Scientist: The target is the nonstructural protein of Blackfly microvirus SF02, or possibly one domain of it: MKLLMCAVYDSKVSAYSPPIFFRTRGEAVRSFTDACGEEGSHLAKHGSDFRLWLLGHFDDNSGIVVAVSPLEPIIGADEVGPSMGEGDTPSVSLPQFSKRKA

The starting minibinder is: MTAYERWRRMSPEEKRRAWRLSPQIARAARAARRMYRRRGVSEGRLKAIMAFYEAALARYLDSLQ

Folding the sequences together gives this model.
């Protein structure tokens, strides 16, 4: 199976966190966006600091590793809210009615 | 119950089905916690990065149901 090796870059630590292997890009994106969507999410609170990156591919049958160069950004934590249906309209007063259409 | 606690409670058979991907996520989570603690970051920042690993593990385990 060709797996995607993904890691979160934290700009305040200036480092990539230990990578995870995902089966699909969608699985990686949804895992990251689920974490951002948790109530009181600290990822969302510091959204400009965190970004999910694709580092490479790993085939667990052959053992072949293919690096992605240059690294491919997948999504930043600050991109989840506006992209995932919350929108860029002012806020909280109209959550039911004011959702921006993409 | 956290996704890590769920993973730890799995039967041997369930763990065999989860073997390919769940152990690497759990190991990455522990490594991330160690990395962040060594850097002396706030508890909030540690919780931020740990939420990603918890979500990844939860999503993987749910996919096996």
């Amino acid at each position: 199976m060709k797996l995607l090796m993904c890691a979160v870059y934290d700009s305040k630590v200036s480092a990539y966190s230990p990578p995870i292997f995902f089966r699909t890009r969608g699985e990686a994106v949804r895992s990251f966006t689920d974490a951002c969507g948790e109530e009181g999410s600290h990822l969302a609170k510091h959204g400009s600091d965190f970004r999910l990156w694709l580092l490479g591919h790993f085939d667990d049958n052959s053992g072949i590793v293919v690096a992605v160069s240059p690294l491919e950004p997948i999504i930043g934590a600050d991109e989840v809210g506006p992209s995932m249906g919350e929108g860029d309209t002012p806020s909280v007063s109209l959550p039911q009615f004011s959702k921006r259409k993409a | 119950m956290t996704a890590y606690e769920r993973w730890r409670r799995m039967s041997p058979e369930e763990k065999r089905r989860a073997w390919r991907l769940s152990p690497q996520i759990a190991r990455a989570a522990r490594a991330a916690r160690r990395m962040y603690r060594r850097r002396g970051v706030s508890e909030g920042r540690l919780k931020a990065i740990m939420a990603f690993y918890e979500a990844a593990l939860a999503r993987y385990l749910d996919s096996l149901q």

Colleague: Every structure and binding effect we discuss is computed rather than measured.

Scientist: The first mutant is p.Leu21Gln+p.Ala55Pro. The binder's Leu21, in helix 2, touches the target's Leu3 and Arg23, while Ala55, in helix 4, meets the target's Ser31 and Ala35. What happens?

Colleague: The pair is predicted to impair binding severely, and no reliable pose emerges. Proline probably disrupts the helix, but neither edit is tested alone.

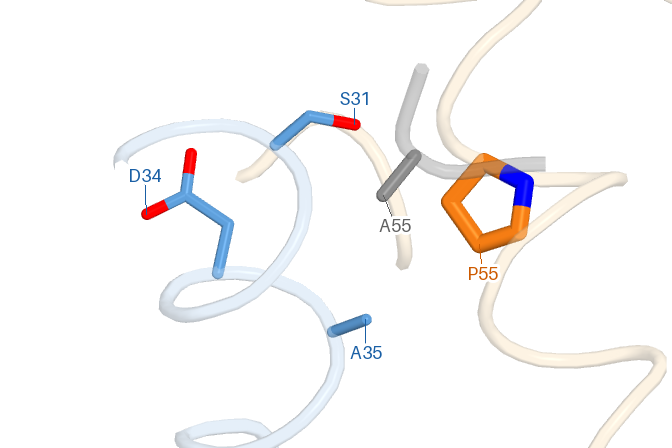
The p.Ala55Pro edit near the target's Ser31, Asp34 and Ala35, with the old side chain gray, the new one orange and target residues blue. Dashes in these pictures mark polar contacts in a single prediction; the text goes by what most predictions agree on, which may be fewer bonds.

Scientist: What about p.Tyr36Asn, in helix 3? The tyrosine hydrogen-bonds to the target's Asp10 and lies against Val13.

Colleague: That is expected to hurt. Asparagine bonds to the target's Ser17 instead, which apparently cannot make up for the ring's reach and packing.

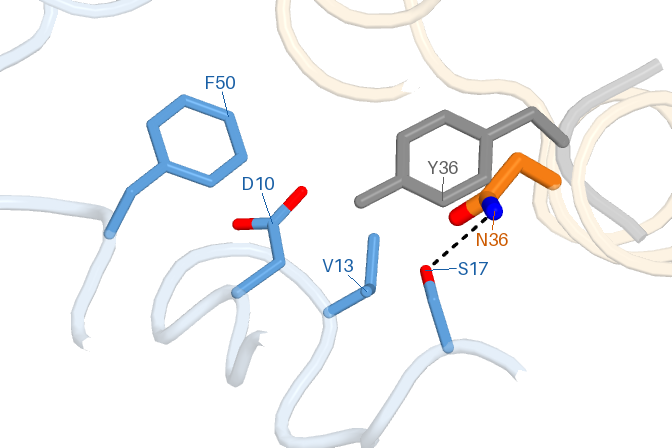
The p.Tyr36Asn edit with the target's Asp10, Val13, Ser17 and Phe50.

Scientist: Tyr53, in helix 4, hydrogen-bonds to the target's Ser17 and Pro18 backbone and rests on Ile20. How does p.Tyr53His fare?

Colleague: It is far inferior by the score, with no dependable pose. The shorter histidine probably cannot reach both bonding partners while covering the isoleucine.

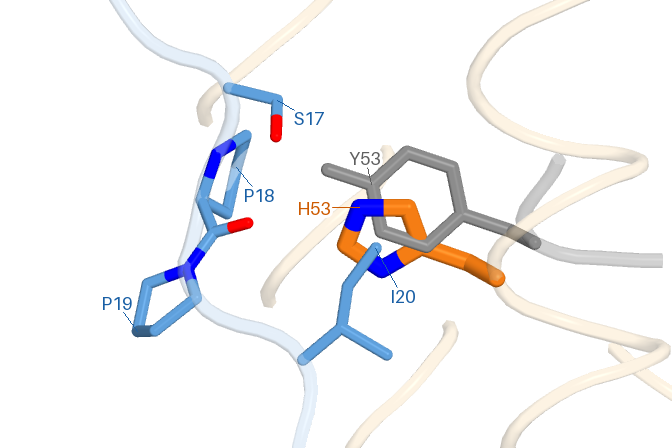
The p.Tyr53His edit beside the target's Ser17, Pro18 and Ile20.

Scientist: And p.Ala32Gln? This helix 3 alanine touches Pro18 in a target loop.

Colleague: It is predicted to improve binding and becomes the parent sequence. Glutamine contacts both Ser17 and Pro18, so its length may cover the loop better. The binder's Thr2 and Tyr4 also gain contacts around the target's Asp34, though a few others disappear.

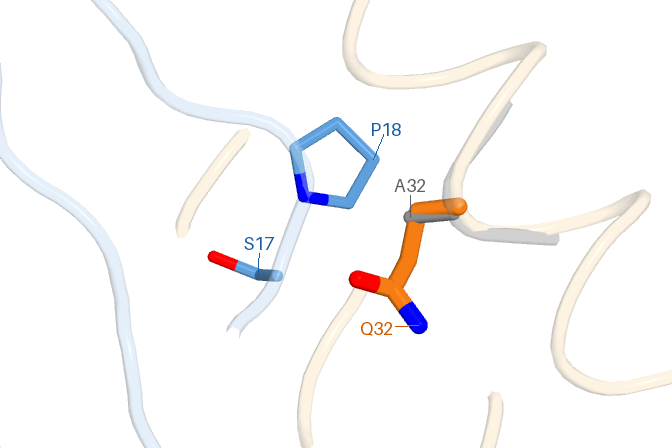
The p.Ala32Gln edit with the target's Ser17 and Pro18.

Scientist: Consider p.Arg59Tyr, in helix 4. The arginine touches the target's Ser31 and forms a salt bridge with Asp34, but sits against the like-charged Arg30.

Colleague: Expect it to hurt badly. Tyrosine keeps only the Arg30 contact, suggesting that the salt bridge outweighs any repulsion.

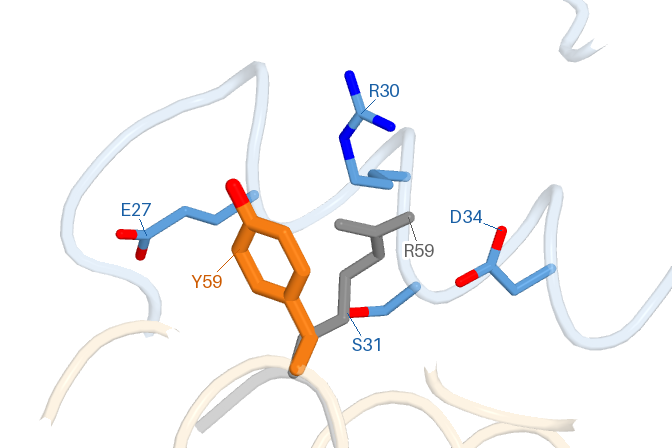
The p.Arg59Tyr edit among the target's Glu27, Arg30, Ser31 and Asp34.

Scientist: Ala28, in helix 3, also rests on the target's Pro18. What does p.Ala28Met do?

Colleague: The predicted impairment is large, and the binder finds no convincing placement. There may be too little room for methionine.

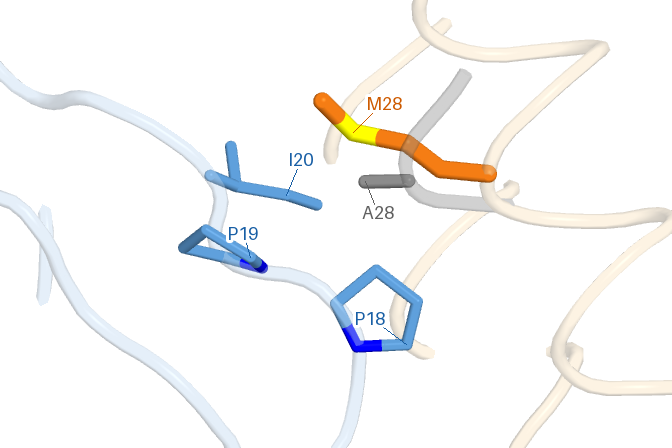
The p.Ala28Met edit near the target's Pro18, Pro19 and Ile20.

Scientist: And p.Ala28Val, at that same Pro18 contact?

Colleague: By the score, it too is far inferior. Valine still touches the proline, but the binder's Thr2 and Tyr4 lose contacts. Both substitutions suggest that extra bulk here disturbs the fit.

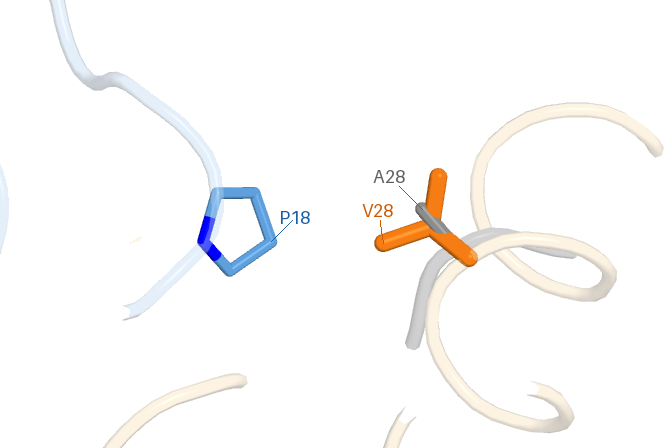
The p.Ala28Val edit by the target's Pro18, with the old binder laid onto the new pose.

Scientist: In helix 1, Tyr4 lies across the target's Asp34, Ala35 and Glu38. What comes of p.Tyr4Asn?

Colleague: It is expected to hurt greatly. Asparagine reaches only Asp34, and the binder's Arg8 stops packing against Glu38. The broad ring probably helps seat this helix.

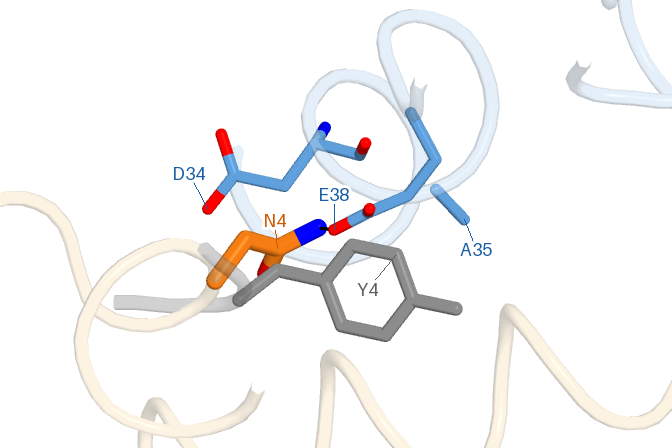
The p.Tyr4Asn edit with the target's Asp34, Ala35 and Glu38.

Scientist: Tyr60, in helix 4, only grazes the target's Arg23 and Glu27. How about p.Tyr60Asn?

Colleague: Predicted binding is sharply impaired. Asparagine makes no lasting target contact, and the binder's Tyr4 loses some packing. Such faint original contacts do not explain so large an effect.

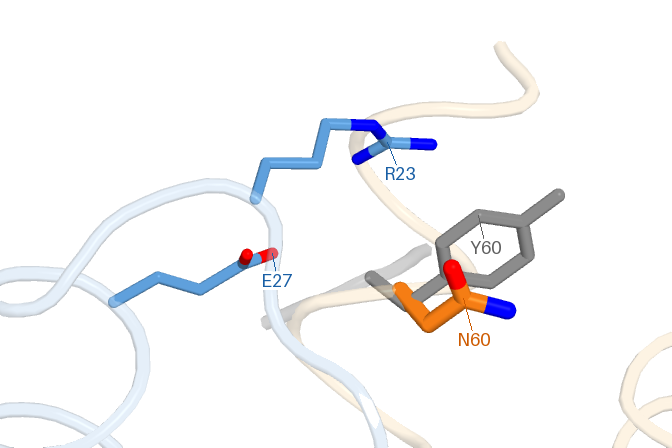
The p.Tyr60Asn edit near the target's Arg23 and Glu27.

Scientist: Ala51, in the same helix, just brushes the target's Ala35. What about p.Ala51Glu?

Colleague: This mutant is superior by the score and takes over as the parent sequence, retaining Gln32. Glutamate hydrogen-bonds to the target's Ser41 and His42 and to the backbone of His42 and Leu43. Its length and carboxylate seem suited to donors that alanine cannot engage.

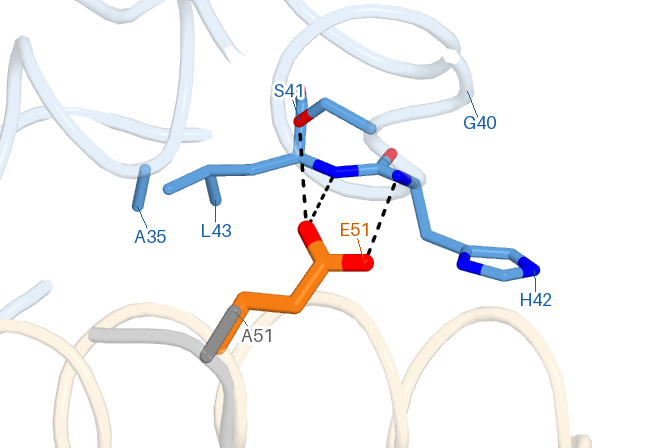
The p.Ala51Glu edit with the target's Ala35, Ser41, His42 and Leu43.

Scientist: Glu5, in helix 1, sits near another negative charge, the target's Glu38. How does p.Glu5His compare?

Colleague: It is predicted to impair binding. Histidine hydrogen-bonds to Glu38 and packs against it, so the contacts leave the decline unexplained.

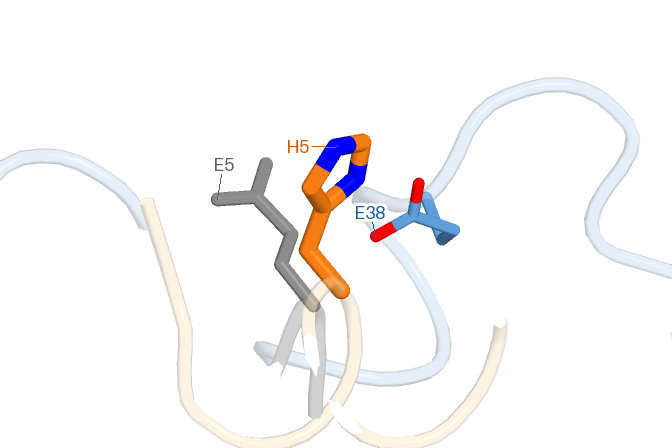
The p.Glu5His edit beside the target's Glu38.

Scientist: What of p.Arg39Lys? This helix 3 arginine now only skims the target's Val13 and Ala15.

Colleague: That mutant is much inferior by the score. Lysine bonds to the Val13 backbone, but the pose shifts and the binder's Thr2 and Tyr4 lose contacts. Arginine may help position the binder in a way that charge alone cannot.

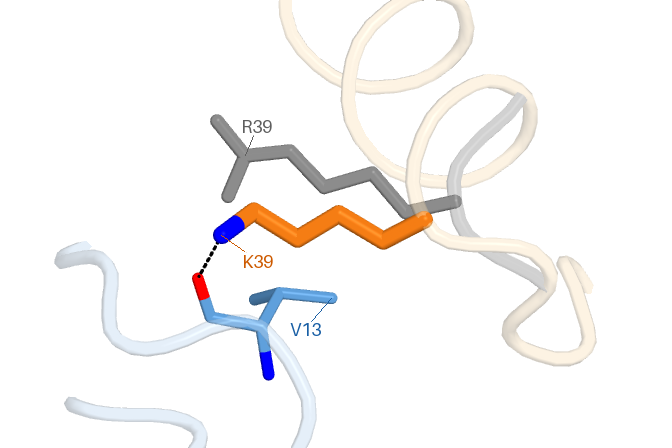
The p.Arg39Lys edit by the target's Val13, with the old binder laid onto the new pose.

Scientist: And p.Tyr53Asp, replacing the ring that meets the target's Ser17, Pro18 and Ile20?

Colleague: It is expected to hurt severely, leaving no trustworthy pose. Like histidine, aspartate probably lacks the reach, and it would put a charge beside the hydrophobic Ile20.

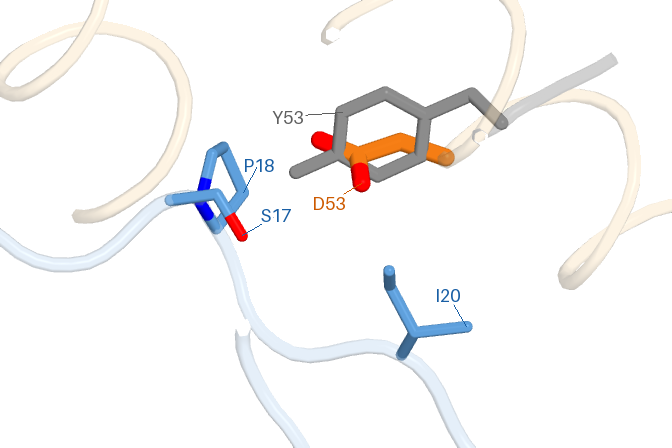
The p.Tyr53Asp edit with the target's Ser17, Pro18 and Ile20.

Scientist: What does p.Arg39Pro do, where the arginine lightly touches the target's Val13 and Ala15?

Colleague: The prediction is a major impairment of binding, with the placement uncertain. Proline may distort helix 3, although the lysine result suggests that losing arginine is itself costly.

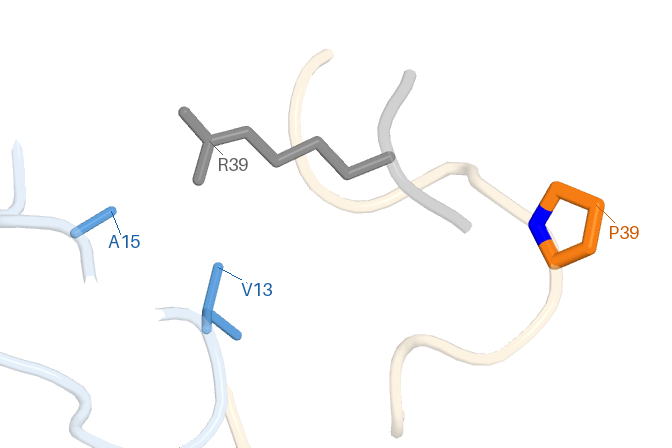
The p.Arg39Pro edit near the target's Val13 and Ala15, with the mutant laid onto the earlier design's pose.

Scientist: Take p.Glu5Gln+p.Met50Leu. Glu5 faces the target's Glu38, while Met50, in helix 4, has no persistent target contact.

Colleague: Together they are expected to help, and both join the parent sequence. Gln5 hydrogen-bonds to Glu38 and packs against it, while Leu50 stays clear of the target. Removing repulsion might contribute, but histidine does that too and fares worse. Leucine might steady the helix, so neither edit can take the credit.

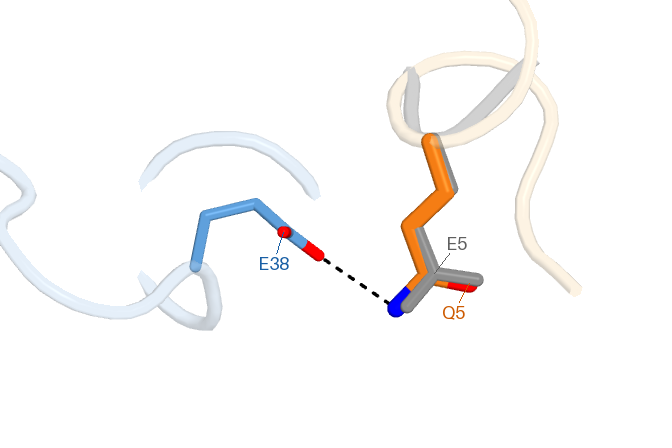
The p.Glu5Gln edit beside the target's Glu38.

Scientist: And p.Glu51Ser? The glutamate bonds to the target's Ser41, His42 and Leu43.

Colleague: The score rates it inferior. Serine only grazes the target's Ala35 and Leu43 and, like alanine, seems too short to make those bonds.

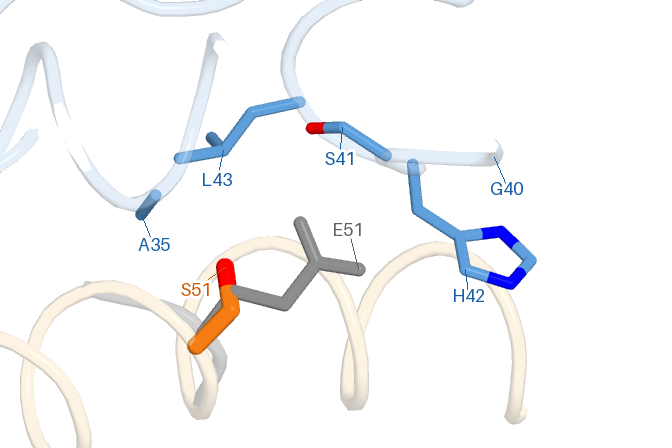
The p.Glu51Ser edit with the target's Ala35, Ser41, His42 and Leu43.

Scientist: Which design is best overall?

Colleague: It is p.Glu5Gln+p.Ala32Gln+p.Met50Leu+p.Ala51Glu, far superior to the start by the score, with a confidently predicted interface: MTAYQRWRRMSPEEKRRAWRLSPQIARAARAQRRMYRRRGVSEGRLKAILEFYEAALARYLDSLQ

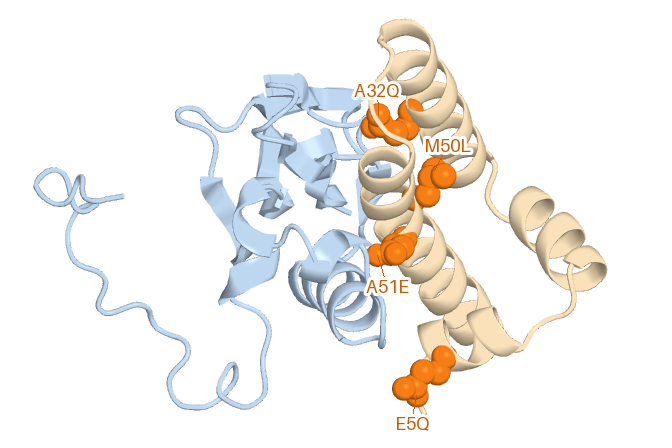
The final complex, with the target pale blue, the binder pale orange and side chains differing from the start as orange spheres.

Scientist: What does this target want from a binder?

Colleague: The predictions favor tyrosines at binder positions 4, 36 and 53, packing around the target's Ala35, Val13 and Ile20 respectively, the latter two also making hydrogen bonds. They favor Gln32 over the target's Ser17 and Pro18, Glu51 reaching its Ser41 through Leu43, and Arg59 pairing with its Asp34. Gln5 and Leu50 are supported only together.

The binder's Phe52 occupies a largely hydrophobic patch including the target's Val8, Ile20, Phe22 and Phe32, and its Arg45 bridges to the target's Asp10 and Asp49, though neither is varied.

The predictions argue against enlarging the binder's Ala28, shortening those tyrosines, putting proline in its interface helices, or replacing Arg39 or Tyr60 merely because their contacts look slight.